Client: The target is a CAP domain-containing protein from a Microthrixaceae bacterium: MKTRAKTLLLVPVLAFLLAGCEGGEFARSIQLTNQYREAHGVHVVLNNATLQAKAQNWAEVLAAEGRLVHSNLAEGAGGGWHALGENLAMASSIDEAQQLFVNSPSHRRTLVSSRYNQVGVGVATRGGRYYVVQVFGG

The starting binder is a nanobody: QVQLVESGGGLVQVGGSLRLSCVVSGSTFGTYIYGWYRQAPGKRREMVADITLFGKEHYAGSVKGRFTISRDNAKKTSYLQMNNVKPEDTGVYYCRLLSYLSYWGQGTQVTVSS

A model of the two together, with the target as the first chain:
Amino acid sequence: MKTRAKTLLLVPVLAFLLAGCEGGEFARSIQLTNQYREAHGVHVVLNNATLQAKAQNWAEVLAAEGRLVHSNLAEGAGGGWHALGENLAMASSIDEAQQLFVNSPSHRRTLVSSRYNQVGVGVATRGGRYYVVQVFGG
Amino acid sequence: QVQLVESGGGLVQVGGSLRLSCVVSGSTFGTYIYGWYRQAPGKRREMVADITLFGKEHYAGSVKGRFTISRDNAKKTSYLQMNNVKPEDTGVYYCRLLSYLSYWGQGTQVTVSS
Repeated sequence: MKTRAKTLLLVPVLAFLLAGCEGGEFARSIQLTNQYREAHGVHVVLNNATLQAKAQNWAEVLAAEGRLVHSNLAEGAGGGWHALGENLAMASSIDEAQQLFVNSPSHRRTLVSSRYNQVGVGVATRGGRYYVVQVFGG
Repeated sequence: QVQLVESGGGLVQVGGSLRLSCVVSGSTFGTYIYGWYRQAPGKRREMVADITLFGKEHYAGSVKGRFTISRDNAKKTSYLQMNNVKPEDTGVYYCRLLSYLSYWGQGTQVTVSS
């Protein structure tokens, strides 16, 4: 009797508290990126709000244009960076976009570069496609 | 600095027409998009239409066929032509310029009355 009542009460509250990744597609992209970096012996990258805003704005531009074009990396990134990098993908899902990054040598080099310690990710959808922008800073 | 100024809002009767304008001052870089968004009391701000540098247009389903977005690059101006307006079109209309940064105007009120 006590176990059933305790389980029912904990499941709703626990699901809310443990579902910290329900915040969106950019959080999934960062999660997958850090899983890959850790698997390759590289320190994680932390979310940076300024890089995230830049990446989000650029993803919306790419979705509206329907094509991939690199941003001017310095514009909208804020000051104080010694290194900036950018990955772009057009895909059917966040997980597919990440696989495209892993399978491309130039994007993979950006994913695992030890020059970066921060990241911002933007995601926009248009016409059934995801436009994913990752901006790395260090 | 980039600044956006909306004009053309006001009172319009159901079924009527209104034209909003957004004039941009300051320097902009790269590819950019003009957007029009609106916010009714108690609701989230929603996209109404946008237009890319090369003239690609997108519309919210609720306004498709009734509203037309355009841009005049020489005048650094975006227009929203609102035709056959409905009561649900009432709200504050915001111009947006999107590139590496996002810029917003202060908004102009549109009120549709019967």

Where do they meet?

Consultant: Mainly along a helical stretch of the target, from N57 to E65. Numbering each chain sequentially, the binder's I33 in CDR1 rests on target V61 and A64. CDR2 meets target A64, E65 and R126, while CDR3 reaches from target E60 to the loop bearing E75 and G76. The structures and all effects on binding are computed predictions, with nothing measured.

Client: What does F54->S in CDR2 do?

Consultant: It is predicted to improve binding greatly. Phenylalanine only grazes target E65 and R67, whereas serine hydrogen-bonds to E65, as binder T52 now does too. A small hydroxyl group probably suits this acidic spot better than an aromatic ring. This mutant becomes the running best.

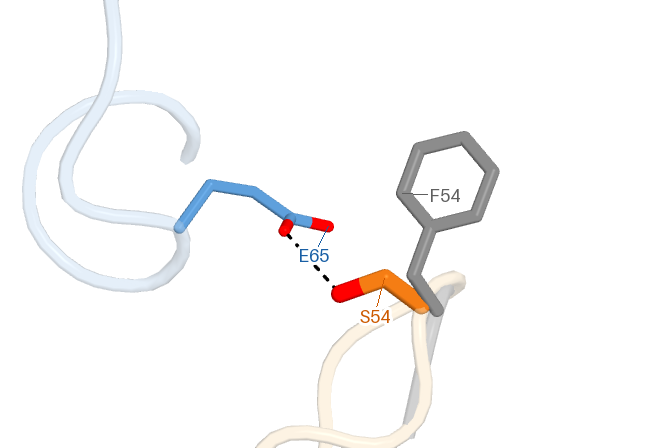
F54->S beside target E65, with the old binder laid onto the new pose, the old side chain gray, the new one orange and target residues blue. Each close-up shows one of several predicted models, with close polar atoms joined by dashes; some don't hold up in repeat predictions, and the text doesn't count them.

Client: And next door, L53->F?

Consultant: That is predicted to impair binding. Leucine scarcely reaches target E65, and the mutant gains a backbone hydrogen bond there. However, binder F29 loses target E75, and binder Y32 loses target W58 and V61. Whether those losses are the cause is unclear. Leucine stays.

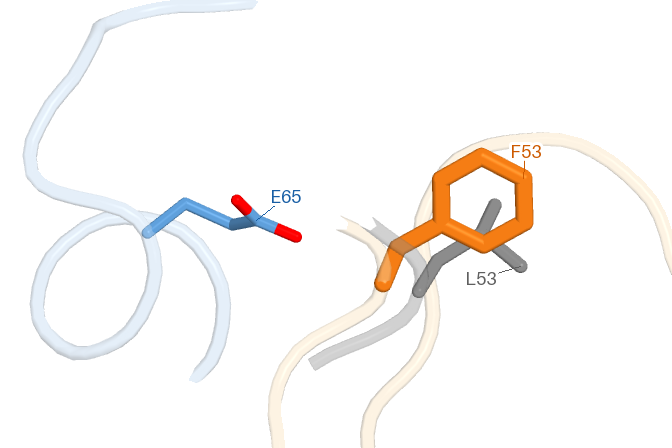
L53->F beside target E65.

Client: What about Y100->G in CDR3?

Consultant: Binding is predicted to improve. Tyrosine lies against target W58, S71, N72 and E75. Glycine gives up that packing, keeps the backbone hydrogen bond to target N57 and adds one to E75. The pose shifts, with binder S99 bonding to target E75 and binder L53's backbone to target E65. Removing the ring may let the loop settle closer. Glycine joins S54 in the running best.

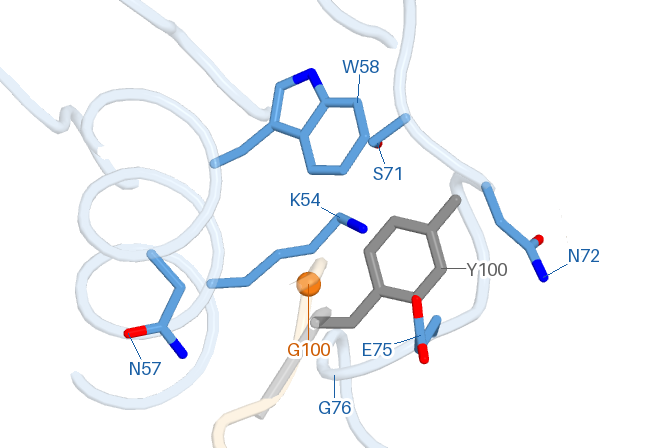
Y100->G among target K54, N57, W58, S71, N72, E75 and G76.

Client: How does F29->H in CDR1 fare?

Consultant: Predicted binding is about the same. Either ring only brushes target N72, which suggests a peripheral position. Binder I33 loses its contact with target V61 at no evident cost. The substitution is not kept.

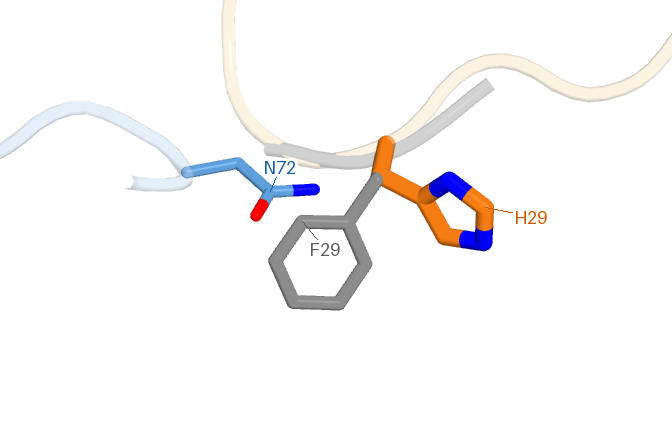
F29->H near target N72.

Client: What happens with R96->Y in CDR3?

Consultant: It is predicted to impair binding severely. In the running best, arginine only skims target N57 and E60, although it forms a salt bridge with E60 in the starting design. The mutant cannot be placed reliably, so its contacts are unknown. Positive charge near E60 may matter more than the light contact suggests.

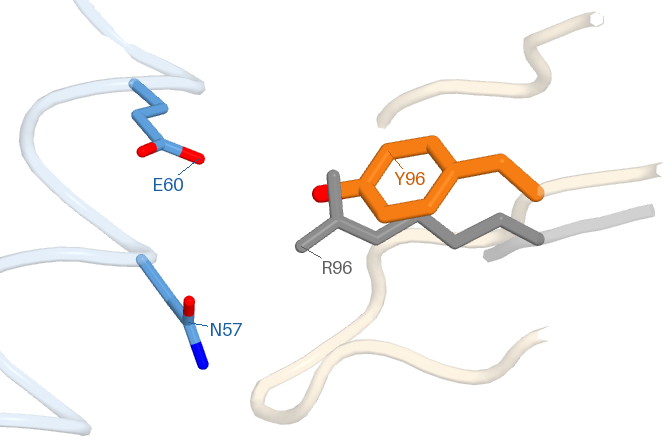
R96->Y with target N57 and E60.

Client: And S102->L, further along CDR3?

Consultant: This substitution is predicted to impair binding. Both side chains make only glancing contact with target N57. Binder L98 gains packing against target E60, while binder I33 loses target A64. These small exchanges offer no clear explanation, and serine stays.

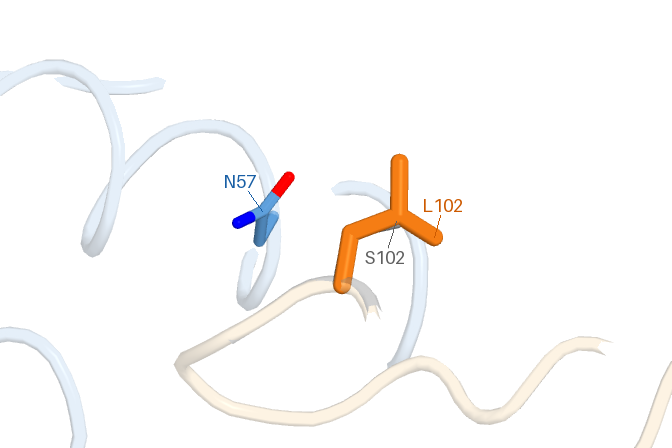
S102->L near target N57.

Client: What does T52->R do in CDR2?

Consultant: Arginine is predicted to impair binding. Threonine sits against target A64 and E65. Arginine keeps A64 and bonds to its backbone, but brings a positive charge close to target R126. Binder S54 also loses its hydrogen bond to E65, and binder T31 and I33 lose packing. Bulk and repulsion may both contribute.

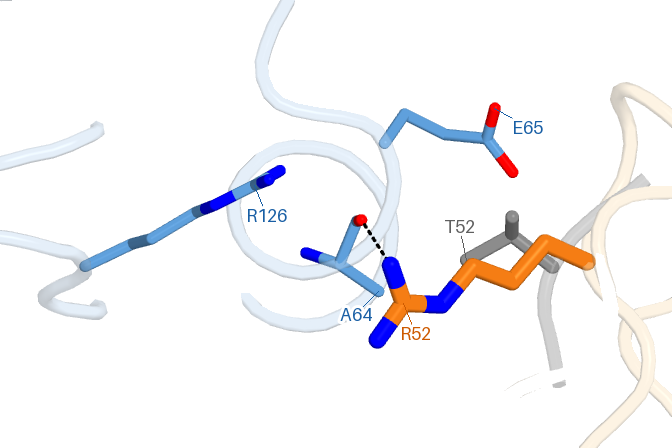
T52->R with target A64, E65 and R126.

Client: And T52->K?

Consultant: Lysine is predicted to impair binding greatly. It retains threonine's contact with target A64 but loses the one with E65. Long, positive side chains seem ill suited here, though the contacts do not explain why lysine fares worse than arginine. Neither is kept.

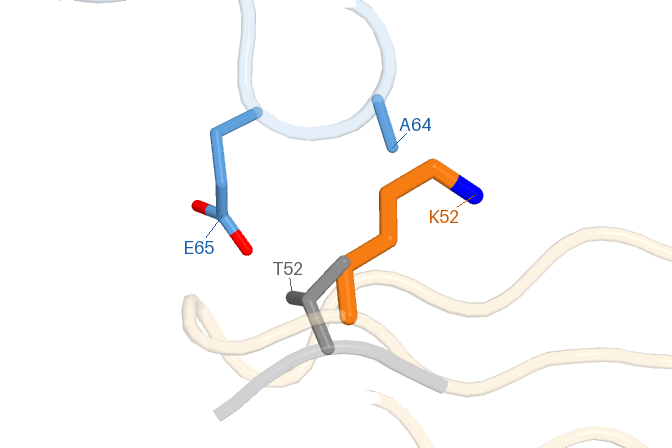
T52->K with target A64 and E65, the old binder laid onto the new pose.

Client: What about S99->I in CDR3?

Consultant: A large impairment of binding is predicted. Serine hydrogen-bonds to target E75, and the mutant has no dependable pose to inspect. Isoleucine's branched hydrocarbon side chain cannot supply that bond, which is a plausible reason. Serine remains.

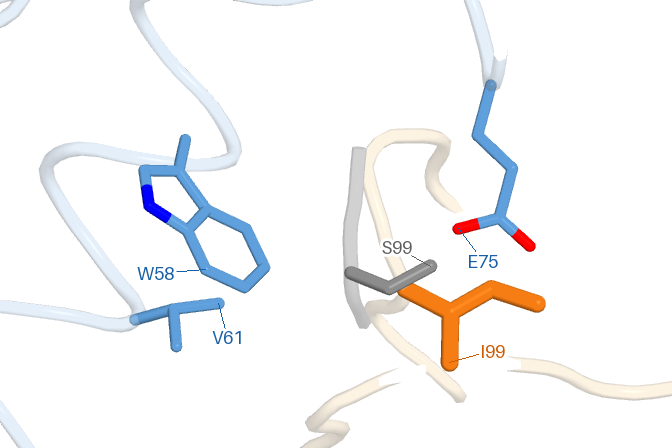
S99->I with target W58, V61 and E75.

Client: How does I33->P in CDR1 turn out?

Consultant: It is predicted to impair binding sharply. Isoleucine covers target V61 and A64, while proline touches V61 and E65. Binder T52 also loses A64, and binder S54 loses its bond to E65. New contacts from binder Y32 and D50 apparently cannot compensate. Proline may cover this hydrophobic patch poorly or constrain the backbone, and it is not kept.

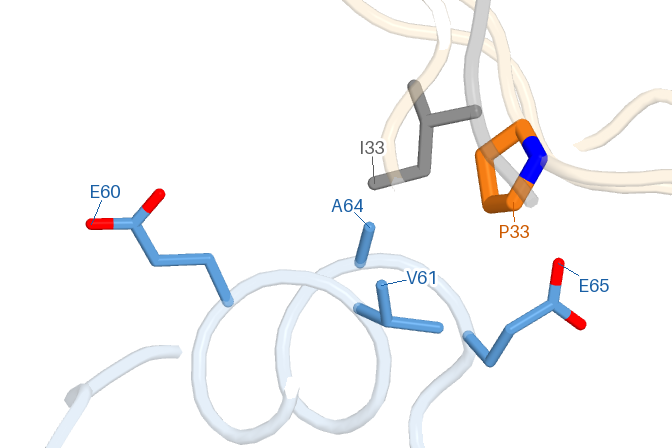
I33->P with target E60, V61, A64 and E65.

Client: And L98->I in CDR3?

Consultant: Predicted binding hardly changes. Both isomers lie against target N57 and V61, although binder I33 loses V61 in the mutant. The spot seems to accept either hydrophobic shape. The running best retains leucine.

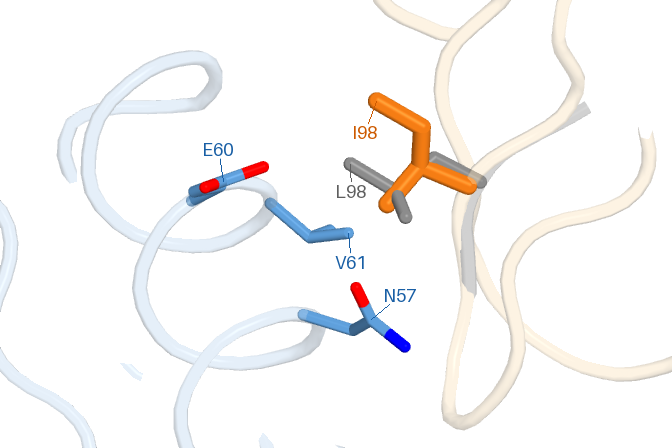
L98->I with target N57, E60 and V61.

Client: Back in CDR2, what does T52->S do?

Consultant: Serine is predicted to improve binding. Like threonine, it nestles against target A64 and E65. Binder D50 regains the starting design's salt bridge to target R126, and binder T31 gains contact with E65, though binder Y103 loses a hydrogen bond to target E75. Given the arginine and lysine results, a small side chain probably lets the neighbors fit better. This mutant becomes the running best.

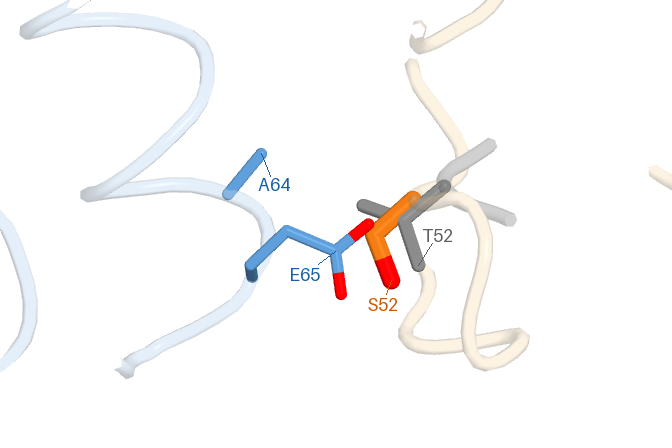
T52->S with target A64 and E65.

Client: What about Y103->Q in CDR3?

Consultant: It is predicted to impair binding greatly. Tyrosine now only grazes target E75, and glutamine makes no consistent contact with the target. So small a difference does not explain the effect. The ring might support the loop's shape, and it stays.

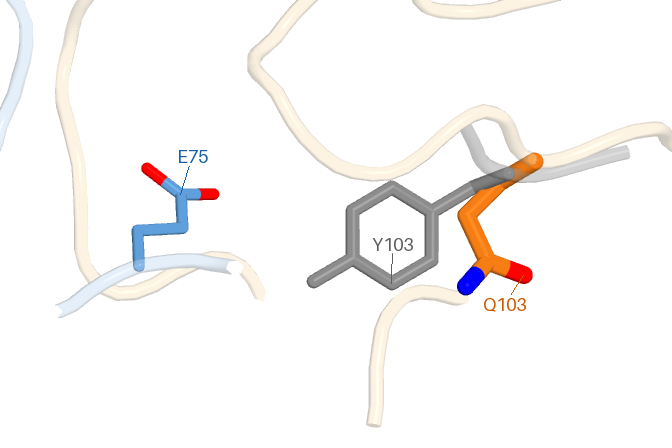
Y103->Q near target E75.

Client: And L101->K in the same loop?

Consultant: Impaired binding is predicted. Lysine rests against target E75 and G76 just as leucine does, but gains no salt bridge to E75. It may pay a cost for shedding water without forming a charge pair. Leucine is retained.

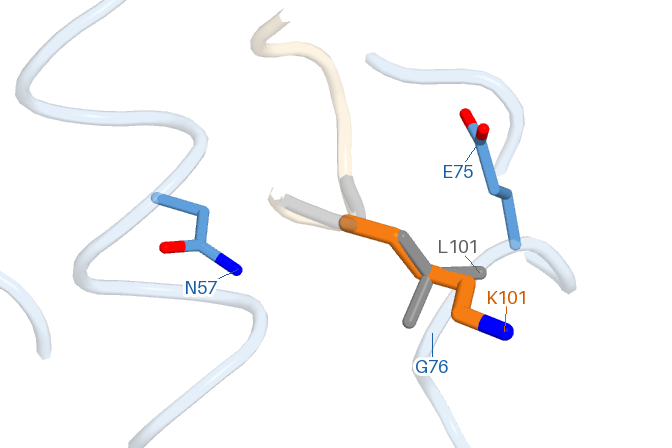
L101->K with target N57, E75 and G76.

Client: How does H58->K in CDR2 compare?

Consultant: Binding is predicted to stay roughly level. Histidine touches target A64 and R126 and hydrogen-bonds to the latter. Lysine keeps only the packing against R126 and puts like charges close together. Binder Y103 regains its bond to target E75, which may offset that. Histidine stays.

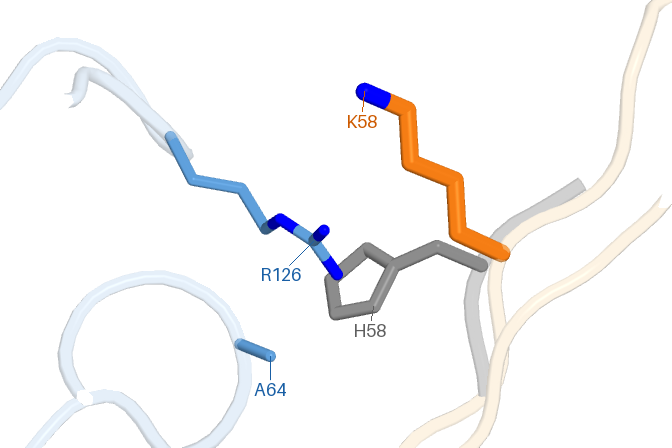
H58->K with target A64 and R126.

Client: What happens with L53->H in CDR2?

Consultant: It leaves predicted binding essentially unchanged. Both residues bond to target E65 through the backbone, which may explain the tolerance, although the phenylalanine result suggests limits. The running best keeps leucine.

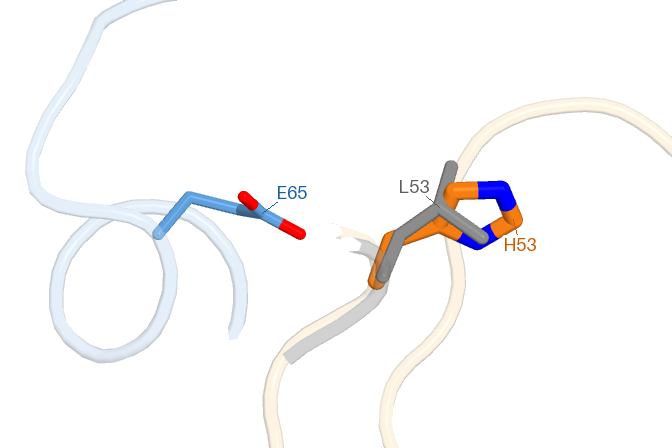
L53->H beside target E65.

Client: And G100->L in CDR3?

Consultant: Leucine is predicted to impair binding severely. It keeps the backbone bond to target N57 and fills tyrosine's former place against W58, S71, N72 and E75. But target E75 loses its hydrogen bonds from this backbone and binder S99, along with its contact with binder L101. As with tyrosine, bulk seems to obstruct the polar contacts. Glycine stays.

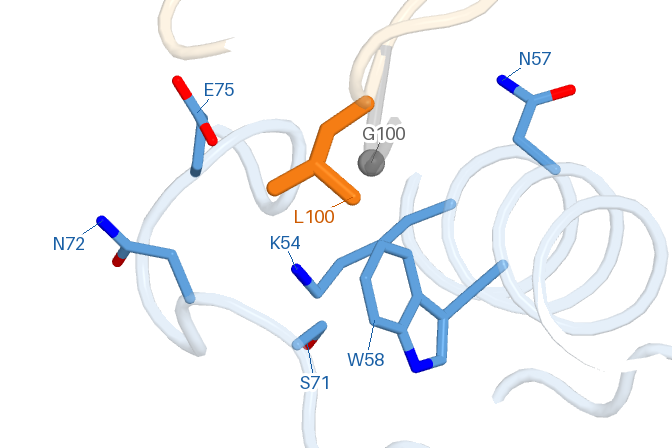
G100->L among target K54, N57, W58, S71, N72 and E75.

Client: What does S99->D do in that loop?

Consultant: It is predicted to impair binding greatly, so it is not kept. Serine bonds to target E75, whereas no trustworthy placement emerges for the mutant. Aspartate, like isoleucine, lacks the hydroxyl donor, and its negative charge probably repels E75 as well.

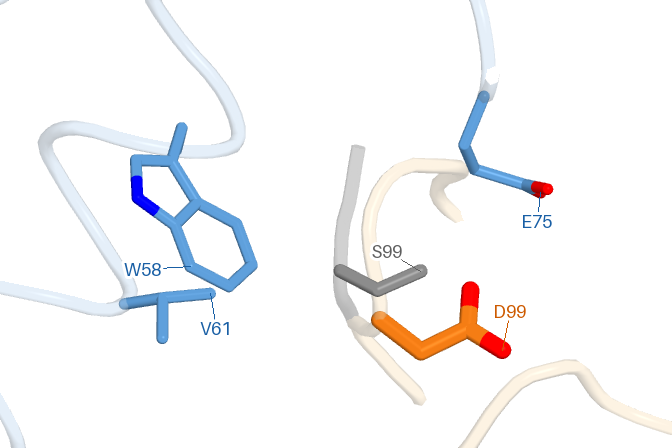
S99->D with target W58, V61 and E75.

Client: Which design comes out best overall?

Consultant: The one with T52->S + F54->S + Y100->G. Its interface is modelled with confidence, and it is predicted to bind far better than the starting nanobody: QVQLVESGGGLVQVGGSLRLSCVVSGSTFGTYIYGWYRQAPGKRREMVADISLSGKEHYAGSVKGRFTISRDNAKKTSYLQMNNVKPEDTGVYYCRLLSGLSYWGQGTQVTVSS

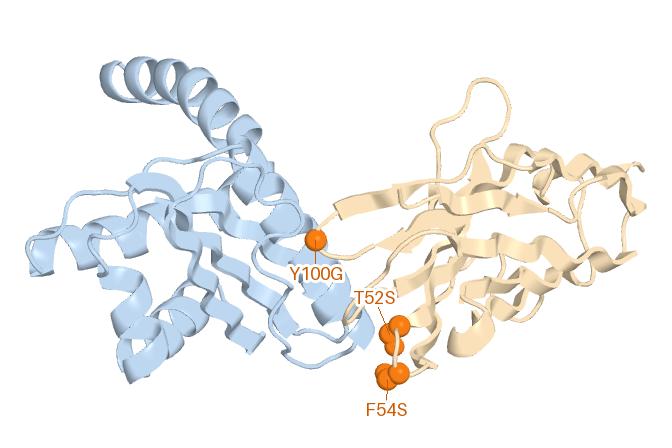
The whole final complex, with the target pale blue, the binder pale orange and the side chains that differ from the start as orange spheres.

Client: So what does this target want from a binder?

Consultant: The predictions favor hydrogen bonds to target E65 and E75, on either side of a hydrophobic patch. At E65, they favor the binder's small S52 and S54, supported by K56 and the backbone of L53. At E75, they favor a hydroxyl at binder position 99 and glycine at 100, with L101 packing alongside.

In between, the binder's aliphatic I33 and L98 cover target V61, with I33 also reaching A64. Salt bridges join binder D50 to target R126 and binder R96 to target E60. Binder Y103 appears worth keeping despite its light contact, while histidine at 29 or 53, lysine at 58 and isoleucine at 98 are each tolerated.

On the binder, the predictions disfavor long positive side chains at 52, phenylalanine at 53 or 54, proline at 33, tyrosine at 96, isoleucine or aspartate at 99, lysine at 101 and leucine at 102. They also disfavor bulk at 100, where extra packing seems to come at the price of hydrogen bonds to target E75.